# Reading a minibinder's interface with PduH

The starting design is a helical, 64-residue minibinder that sits with its third helix against PduH, a protein from Carnobacteriaceae.

Target sequence: MSIYAQKKPTINIWLDDKIDEKDIQEICYGIEEEGIPFSVAYKSSNHNAVTLSYQAALESDLLVGIGGTATEFVLHYKHLPTERFLYRLNRKQETTPRELRILGSNAAKLVKGEPFIVSSVFEKSF

Starting design: MTDEEKLKELKELVEKNSDPKYSSSKENIPEKAENSDKIFEIVKELIPEYADGITVNKLKKILQ

Co-folded model of the target and the binder:
Amino acid sequence: MSIYAQKKPTINIWLDDKIDEKDIQEICYGIEEEGIPFSVAYKSSNHNAVTLSYQAALESDLLVGIGGTATEFVLHYKHLPTERFLYRLNRKQETTPRELRILGSNAAKLVKGEPFIVSSVFEKSF
Amino acid sequence: MTDEEKLKELKELVEKNSDPKYSSSKENIPEKAENSDKIFEIVKELIPEYADGITVNKLKKILQ
């Protein structure tokens, strides 16, 4: 394995195939504002967003995954138990561009070891 | 709790979450998130104009 072939480390955003790219635009802006690279992949599966986010985190060299389905976005971290996701946004209720942006910003802050943006819009597993 | 007691707790939580050694430690990630929730509940009650989202660093400046 050659060292010059190594991929750039990213936050991984894994989406089911029912999501339009426009639906994650504000999440991406939130990550970009913090200066952290990210990648987006579509996964043909029936996994829920908690599972998608955890698998995305496992594959992330930055240890952070976001999973998205038609009904929710979930932020996860590799070294937490699968069911202990950090934040969940329910897409059916009062999801605003600002809330999507904060989710992205908090994903980047997780990478940077910075304090999370304080907001109550997210569900927590714990 | 009195407003004075809430303000004291808010200052303590903000100081804790803004400490780079604490905040950068991966073991502290769940507690850091719990602290953010507690901060938000106090912010919502005492300074509701910031309830839409605020960084810990801005809160620290507001609180001195």

On that helix, Ile29 nestles against the target's Tyr77, Leu86 and Leu110, Ala33 meets its Phe116 and Phe126, and Phe40 covers its Val118, Ser119 and Ser120. To either side, binder Ser23 and Ile54 hydrogen-bond to the target's backbone, while binder Asp52 pairs with target Arg98.

All structures and outcomes here come from computation, and none has been checked by experiment. Each variant is made from, and compared with, the best design so far, called the reference.

## N17E/D37E/N57L

What happens when N17E/D37E/N57L alters three helices at once? The predicted effect is negative. In the reference, Asp37 forms a salt bridge with target Lys124, Asn17 grazes target Pro115, and Asn57 has no lasting partner. The variant cannot be placed reliably on PduH, so the loss cannot be traced to any one change.

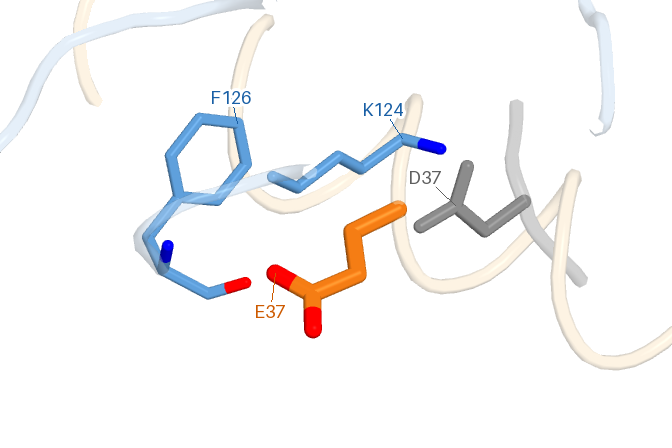
D37E beside target Lys124 and Phe126, with the old side chain gray, the new one orange and the target's residues blue. Only one of the repeated predictions is pictured each time, with dashes for its possible hydrogen bonds; some don't hold up in repeat predictions, and the text doesn't count them.

## S23N/I29H/D37E

How does the binder respond to S23N/I29H/D37E? It suffers a large predicted loss. Ser23 originally hydrogen-bonds to the backbone of target Gly113, and Ile29 occupies a hydrophobic patch. The more polar histidine may suit that patch poorly, but the variant's placement is uncertain and its other changes could contribute.

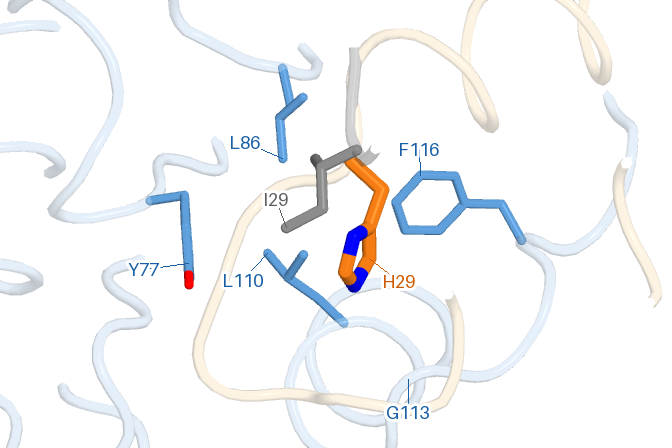
I29H, overlaid on the reference pose, near target Tyr77, Leu86 and Leu110.

## I29M/F40Y/D52E

What about the chemically conservative set I29M/F40Y/D52E? Predicted affinity is much lower. All three positions contact the target in the reference, and no dependable arrangement emerges afterward. Methionine gives up branching, tyrosine adds a hydroxyl, and glutamate lengthens the acid facing target Arg98, so shape may matter as much as chemical class.

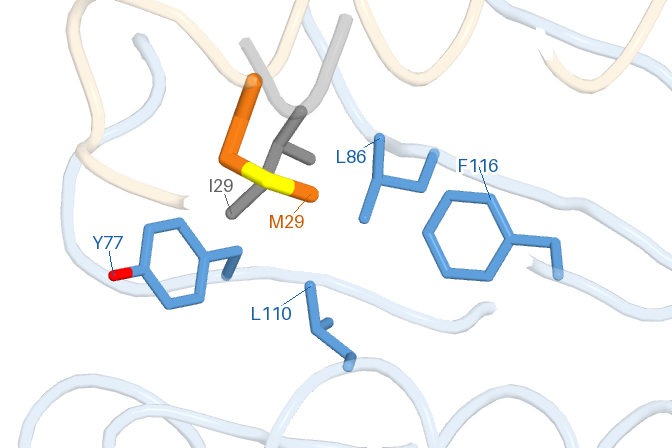
I29M, superimposed on the reference pose, with target Tyr77, Leu86, Leu110 and Phe116.

## K26E/D52N/L59E

Does redistributing charge through K26E/D52N/L59E help or hurt? The variant underperforms in silico, and its contacts are unresolved. Neutral asparagine cannot keep Asp52's salt bridge to target Arg98, which offers one explanation. Lys26 only brushes target Leu63 and Tyr77, and Leu59 has no regular target contact, but acids there could also be costly.

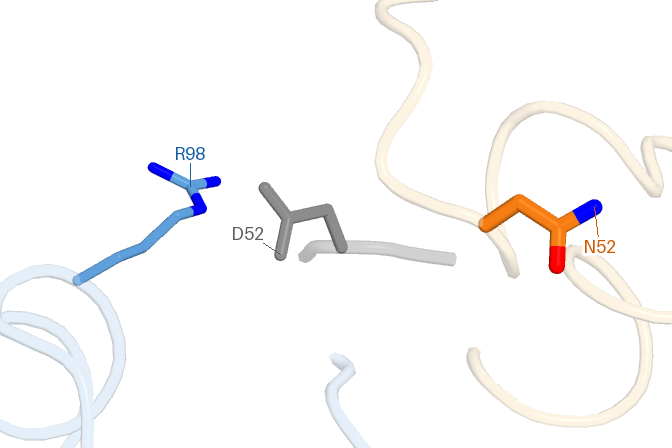
D52N, placed on the reference pose, beside target Arg98.

## N57L

What does N57L do alone? It is predicted to be damaging. Asn57, on the fourth helix, makes no persistent contact with PduH, yet leucine here leaves the binder without a well-defined placement. The contacts do not explain this result.

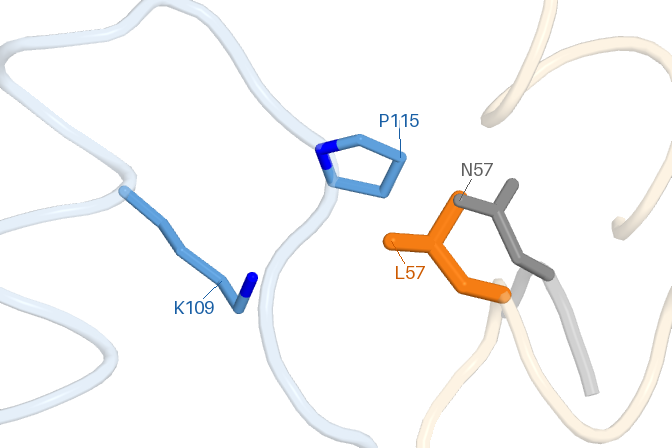
N57L, overlaid on the reference pose, near target Lys109 and Pro115.

## D37I/F40R/D52E

Where does D37I/F40R/D52E take the design? The predicted effect is strongly negative, and the new interface is undetermined. Isoleucine removes the charge that pairs with target Lys124, while arginine replaces the aromatic ring lying over target Val118. Either could plausibly hurt, as could the longer acid facing target Arg98.

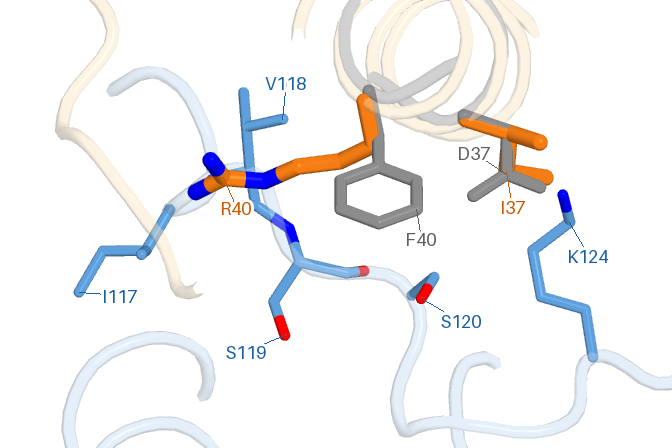
F40R and D37I, mapped onto the reference pose, with target Val118, Ser119, Ser120 and Lys124.

## S23Q/A33I

What follows from enlarging two small residues with S23Q/A33I? The pair underperforms badly in silico. In the reference, Ser23 reaches the backbone of target Gly113, and Ala33 sits against the target's Phe116 and Phe126. Crowding is a reasonable guess, though there is no trustworthy model of the new complex to confirm it.

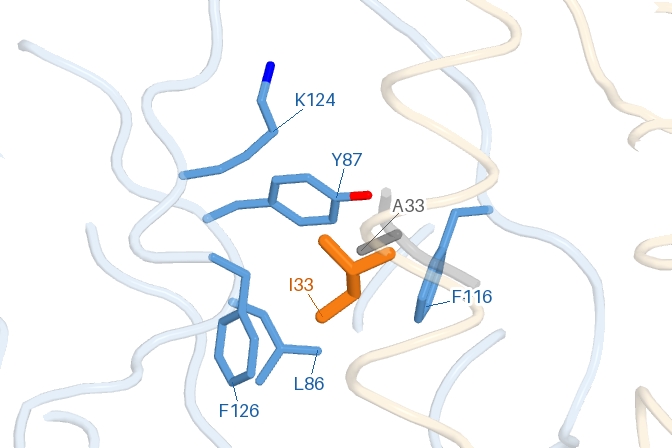
A33I among target Leu86, Tyr87, Phe116 and Phe126.

## S24V/E34M

How do the more hydrophobic side chains of S24V/E34M fare? They bring a steep predicted loss. Beforehand, Ser24 shares a backbone hydrogen bond with target Gly113 and Glu34 rests on target Phe126; afterward, the binder's position is unclear. Valine keeps the same backbone groups but may favor a different local conformation, and methionine's part is unknown.

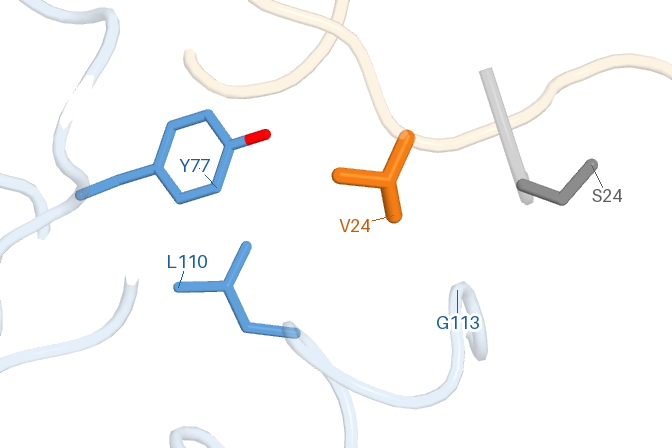
S24V, superimposed on the reference pose, near target Tyr77, Leu110 and Gly113.

## I29D/A33I/D37I

What if I29D/A33I/D37I rearranges the polarity of the third helix? This is predicted to be highly damaging, with no reliable fit to the target. Aspartate brings charge to the spot where Ile29 meets target Leu86 and Leu110, and burying a charge is usually expensive. The variant also enlarges Ala33 and removes the acid paired with target Lys124.

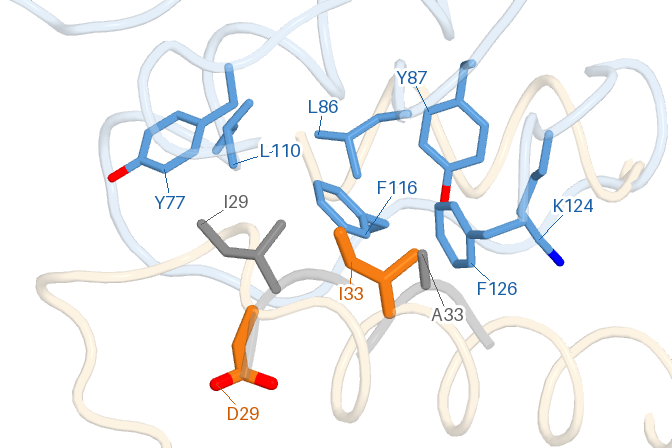
A33I and I29D, placed on the reference pose, with target Tyr77, Leu86, Leu110 and Phe116.

## G53N/L59E

How does G53N/L59E, in a loop and the following helix, compare? Its predicted affinity is far lower, and its placement is doubtful. The backbone of Gly53 hydrogen-bonds to target Arg98 in the reference, perhaps helped by glycine's flexibility. Leu59 has no stable target partner, so any harm there may act through the binder's own fold.

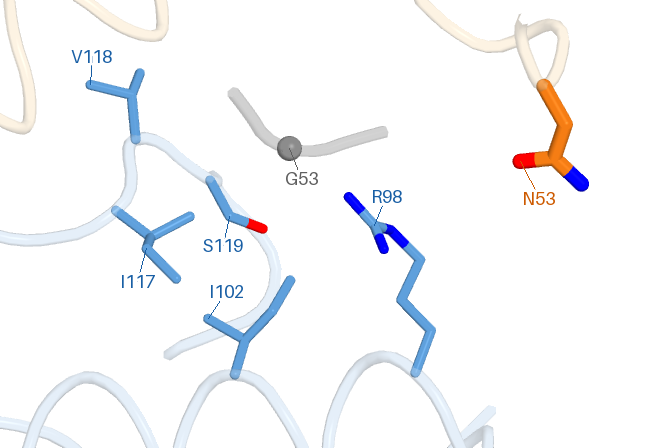
G53N, overlaid on the reference pose, near target Arg98, Ile102 and Val118.

## T55S

Does removing a methyl group with T55S matter? Yes, the predicted effect is positive, and this variant replaces the starting design as the reference. Thr55 skims target Ile117, whereas Ser55 has no consistent target contact. No new interaction explains the gain, though a smaller residue might let the loop settle more easily.

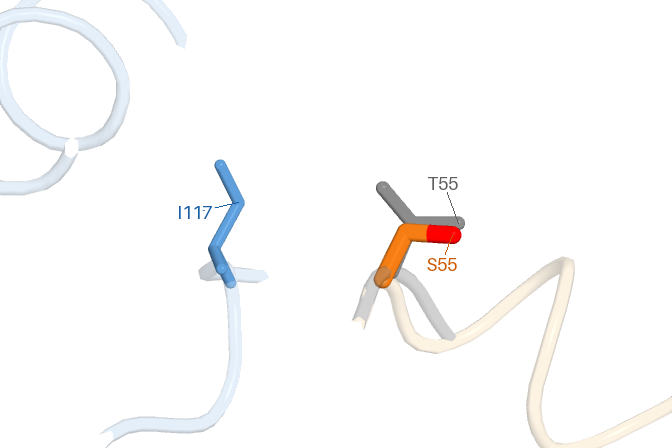
T55S beside target Ile117.

## K16I/D37E

With Ser55 in place, what does K16I/D37E do? It gives a predicted loss. Binder position 16 has no regular target contact before or after, and Glu37 keeps Asp37's packing and salt bridge with target Lys124. These contacts leave the decline unexplained.

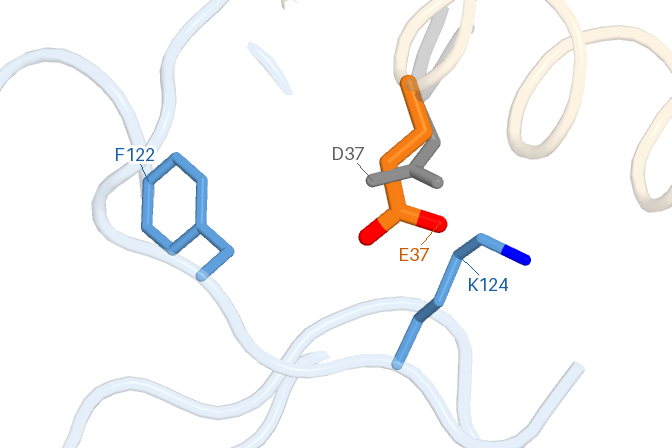
D37E with target Phe122 and Lys124.

## I29M/I54M

What comes of trading two isoleucines for methionines in I29M/I54M? Predicted affinity is sharply lower, and the bound arrangement becomes uncertain. Ile29 normally fills the hydrophobic patch, while Ile54 pairs its backbone with that of target Val118. Both variants containing Met29 fare poorly, hinting that a flexible, unbranched chain fits badly there, but neither isolates it.

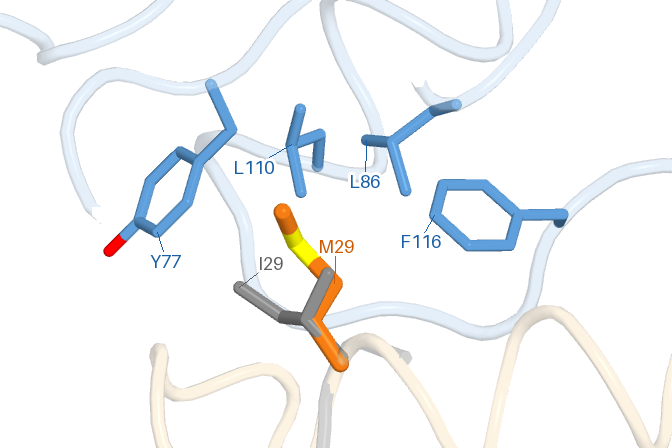
I29M, mapped onto the reference pose, among target Tyr77, Leu86, Leu110 and Phe116.

## K32R/A33V

How do the neighboring changes K32R/A33V perform? Together they are predicted to be very damaging. In the reference, Lys32 hydrogen-bonds to the backbone of target Glu114, and both binder residues lean on target Phe116. The added bulk might disturb this fit, although the variant's own contacts cannot be assigned with confidence.

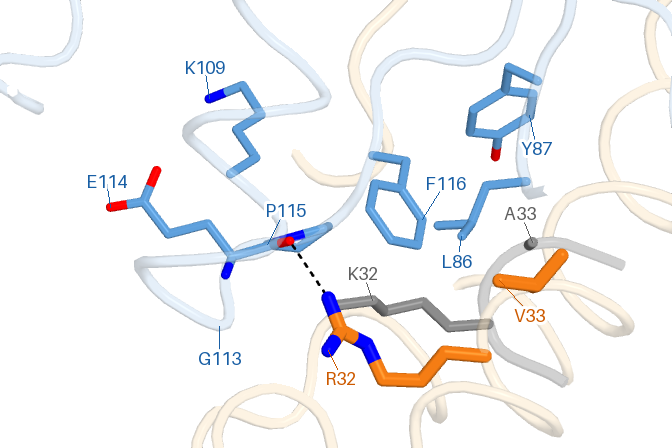
K32R and A33V near target Leu86, Glu114, Pro115 and Phe116.

## S18A/A33V/D37E

And what of valine at the same position within S18A/A33V/D37E? This variant outperforms the reference in silico, and all three changes are carried forward. Val33 retains Ala33's contact with target Phe116 and also reaches target Lys124, with which Glu37 keeps the salt bridge. Ala18 grazes target Pro115 as serine did, while Ser23 loses its hydrogen bond to target Gly113.

Valine's extra packing may help. However, A33V and D37E each appear in losing variants too, so any benefit seems to depend on the combination.

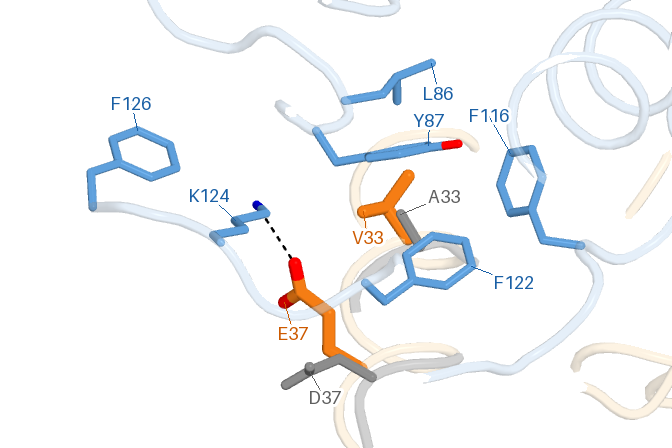
A33V and D37E with target Phe116, Phe122, Lys124 and Phe126.

## K32R/N57L

What does K32R/N57L do in this background? The pair is predicted to be advantageous and joins the reference. Arg32 preserves lysine's contacts with target Glu114 and Phe116, while Leu57 settles against target Pro115, which Asn57 only brushed. Binder Ser23 regains its bond to target Gly113, and Val56 gains a backbone hydrogen bond with target Phe116, although Val33 loses contact with that residue.

Leucine is a natural partner for proline's nonpolar ring. Because N57L alone is unfavorable in the starting design, that packing probably needs support from the other changes.

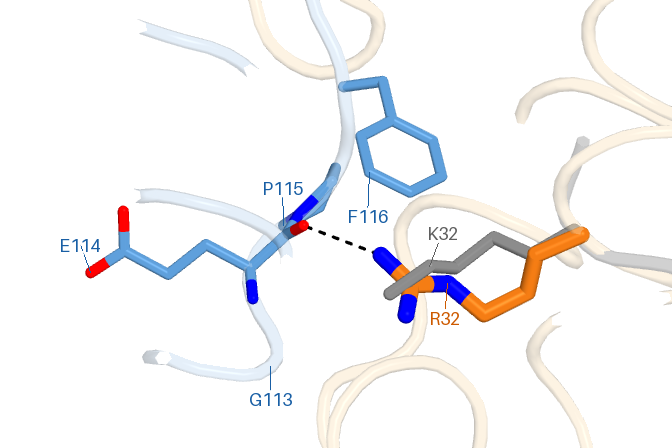
K32R beside target Gly113, Glu114, Pro115 and Phe116.

## S25N/I29L

What is the effect of S25N/I29L, which alters a loop and moves a side-chain branch? It yields a predicted gain and becomes the reference. Ile29 by this stage touches only target Tyr77 and Leu110, whereas Leu29 also reaches the target's Leu86 and Phe116. Elsewhere, binder Lys26 gains packing against target Leu110, and Asp52 against target Arg98.

Binder position 25 has no sustained target contact in either form. A better fit for leucine is therefore the likelier explanation, though the changes are not tested separately.

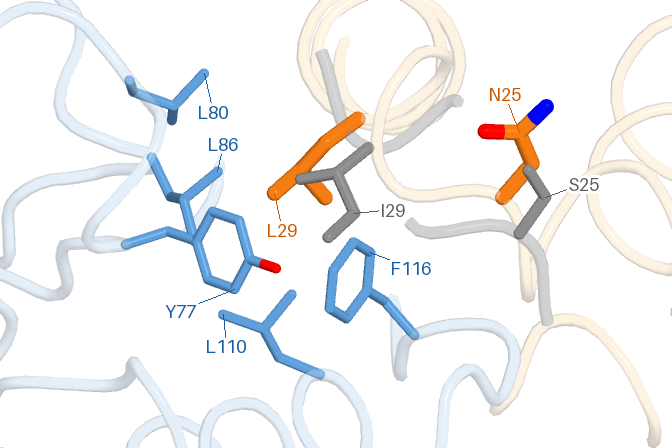
I29L and S25N with target Tyr77, Leu80, Leu86, Leu110 and Phe116.

## What PduH wants from a binder

The best design overall carries S18A/S25N/I29L/K32R/A33V/D37E/T55S/N57L. It far outperforms the starting design in silico, and its interface is modelled with confidence.

Final design: MTDEEKLKELKELVEKNADPKYSSNKENLPERVENSEKIFEIVKELIPEYADGISVLKLKKILQ

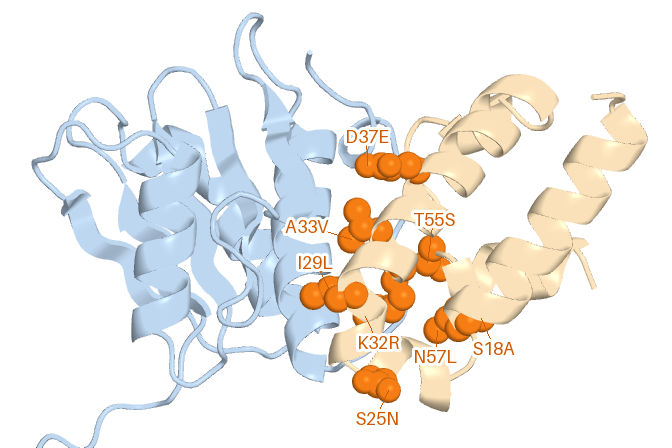
The whole final complex, with the target pale blue, the binder pale orange and side chains that differ from the start as orange spheres.

The predictions favor a hydrophobic face on the binder's third helix. Branched Leu29 fits among target Tyr77, Leu86, Leu110 and Phe116, compact Val33 now meets target Leu86 and Phe122, and Ile39 and aromatic Phe40 cover target Val118. From the fourth helix, nonpolar Val56 and Leu57 rest against target Pro115.

Around this face, the favored design hydrogen-bonds to the backbone of a target loop: Ser23 to target Gly113, Arg32 to target Glu114, Val56 to target Phe116 and Ile54 to target Val118. A short acid and a glycine, Asp52 and Gly53, engage target Arg98. Binder Lys44 pairs with target Glu123, though binder Glu41 puts a like charge nearby. Glu37 ends up against target Phe122, so its earlier salt bridge may be dispensable.

The predictions argue against polar residues or methionine at binder position 29, isoleucine at 33, and replacing Ser23, Phe40, Asp52 or Gly53, although each warning comes from combined changes. They favor keeping these anchors and refining the packing with modest changes, judged together, since the same change can accompany a predicted loss in one background and a gain in another.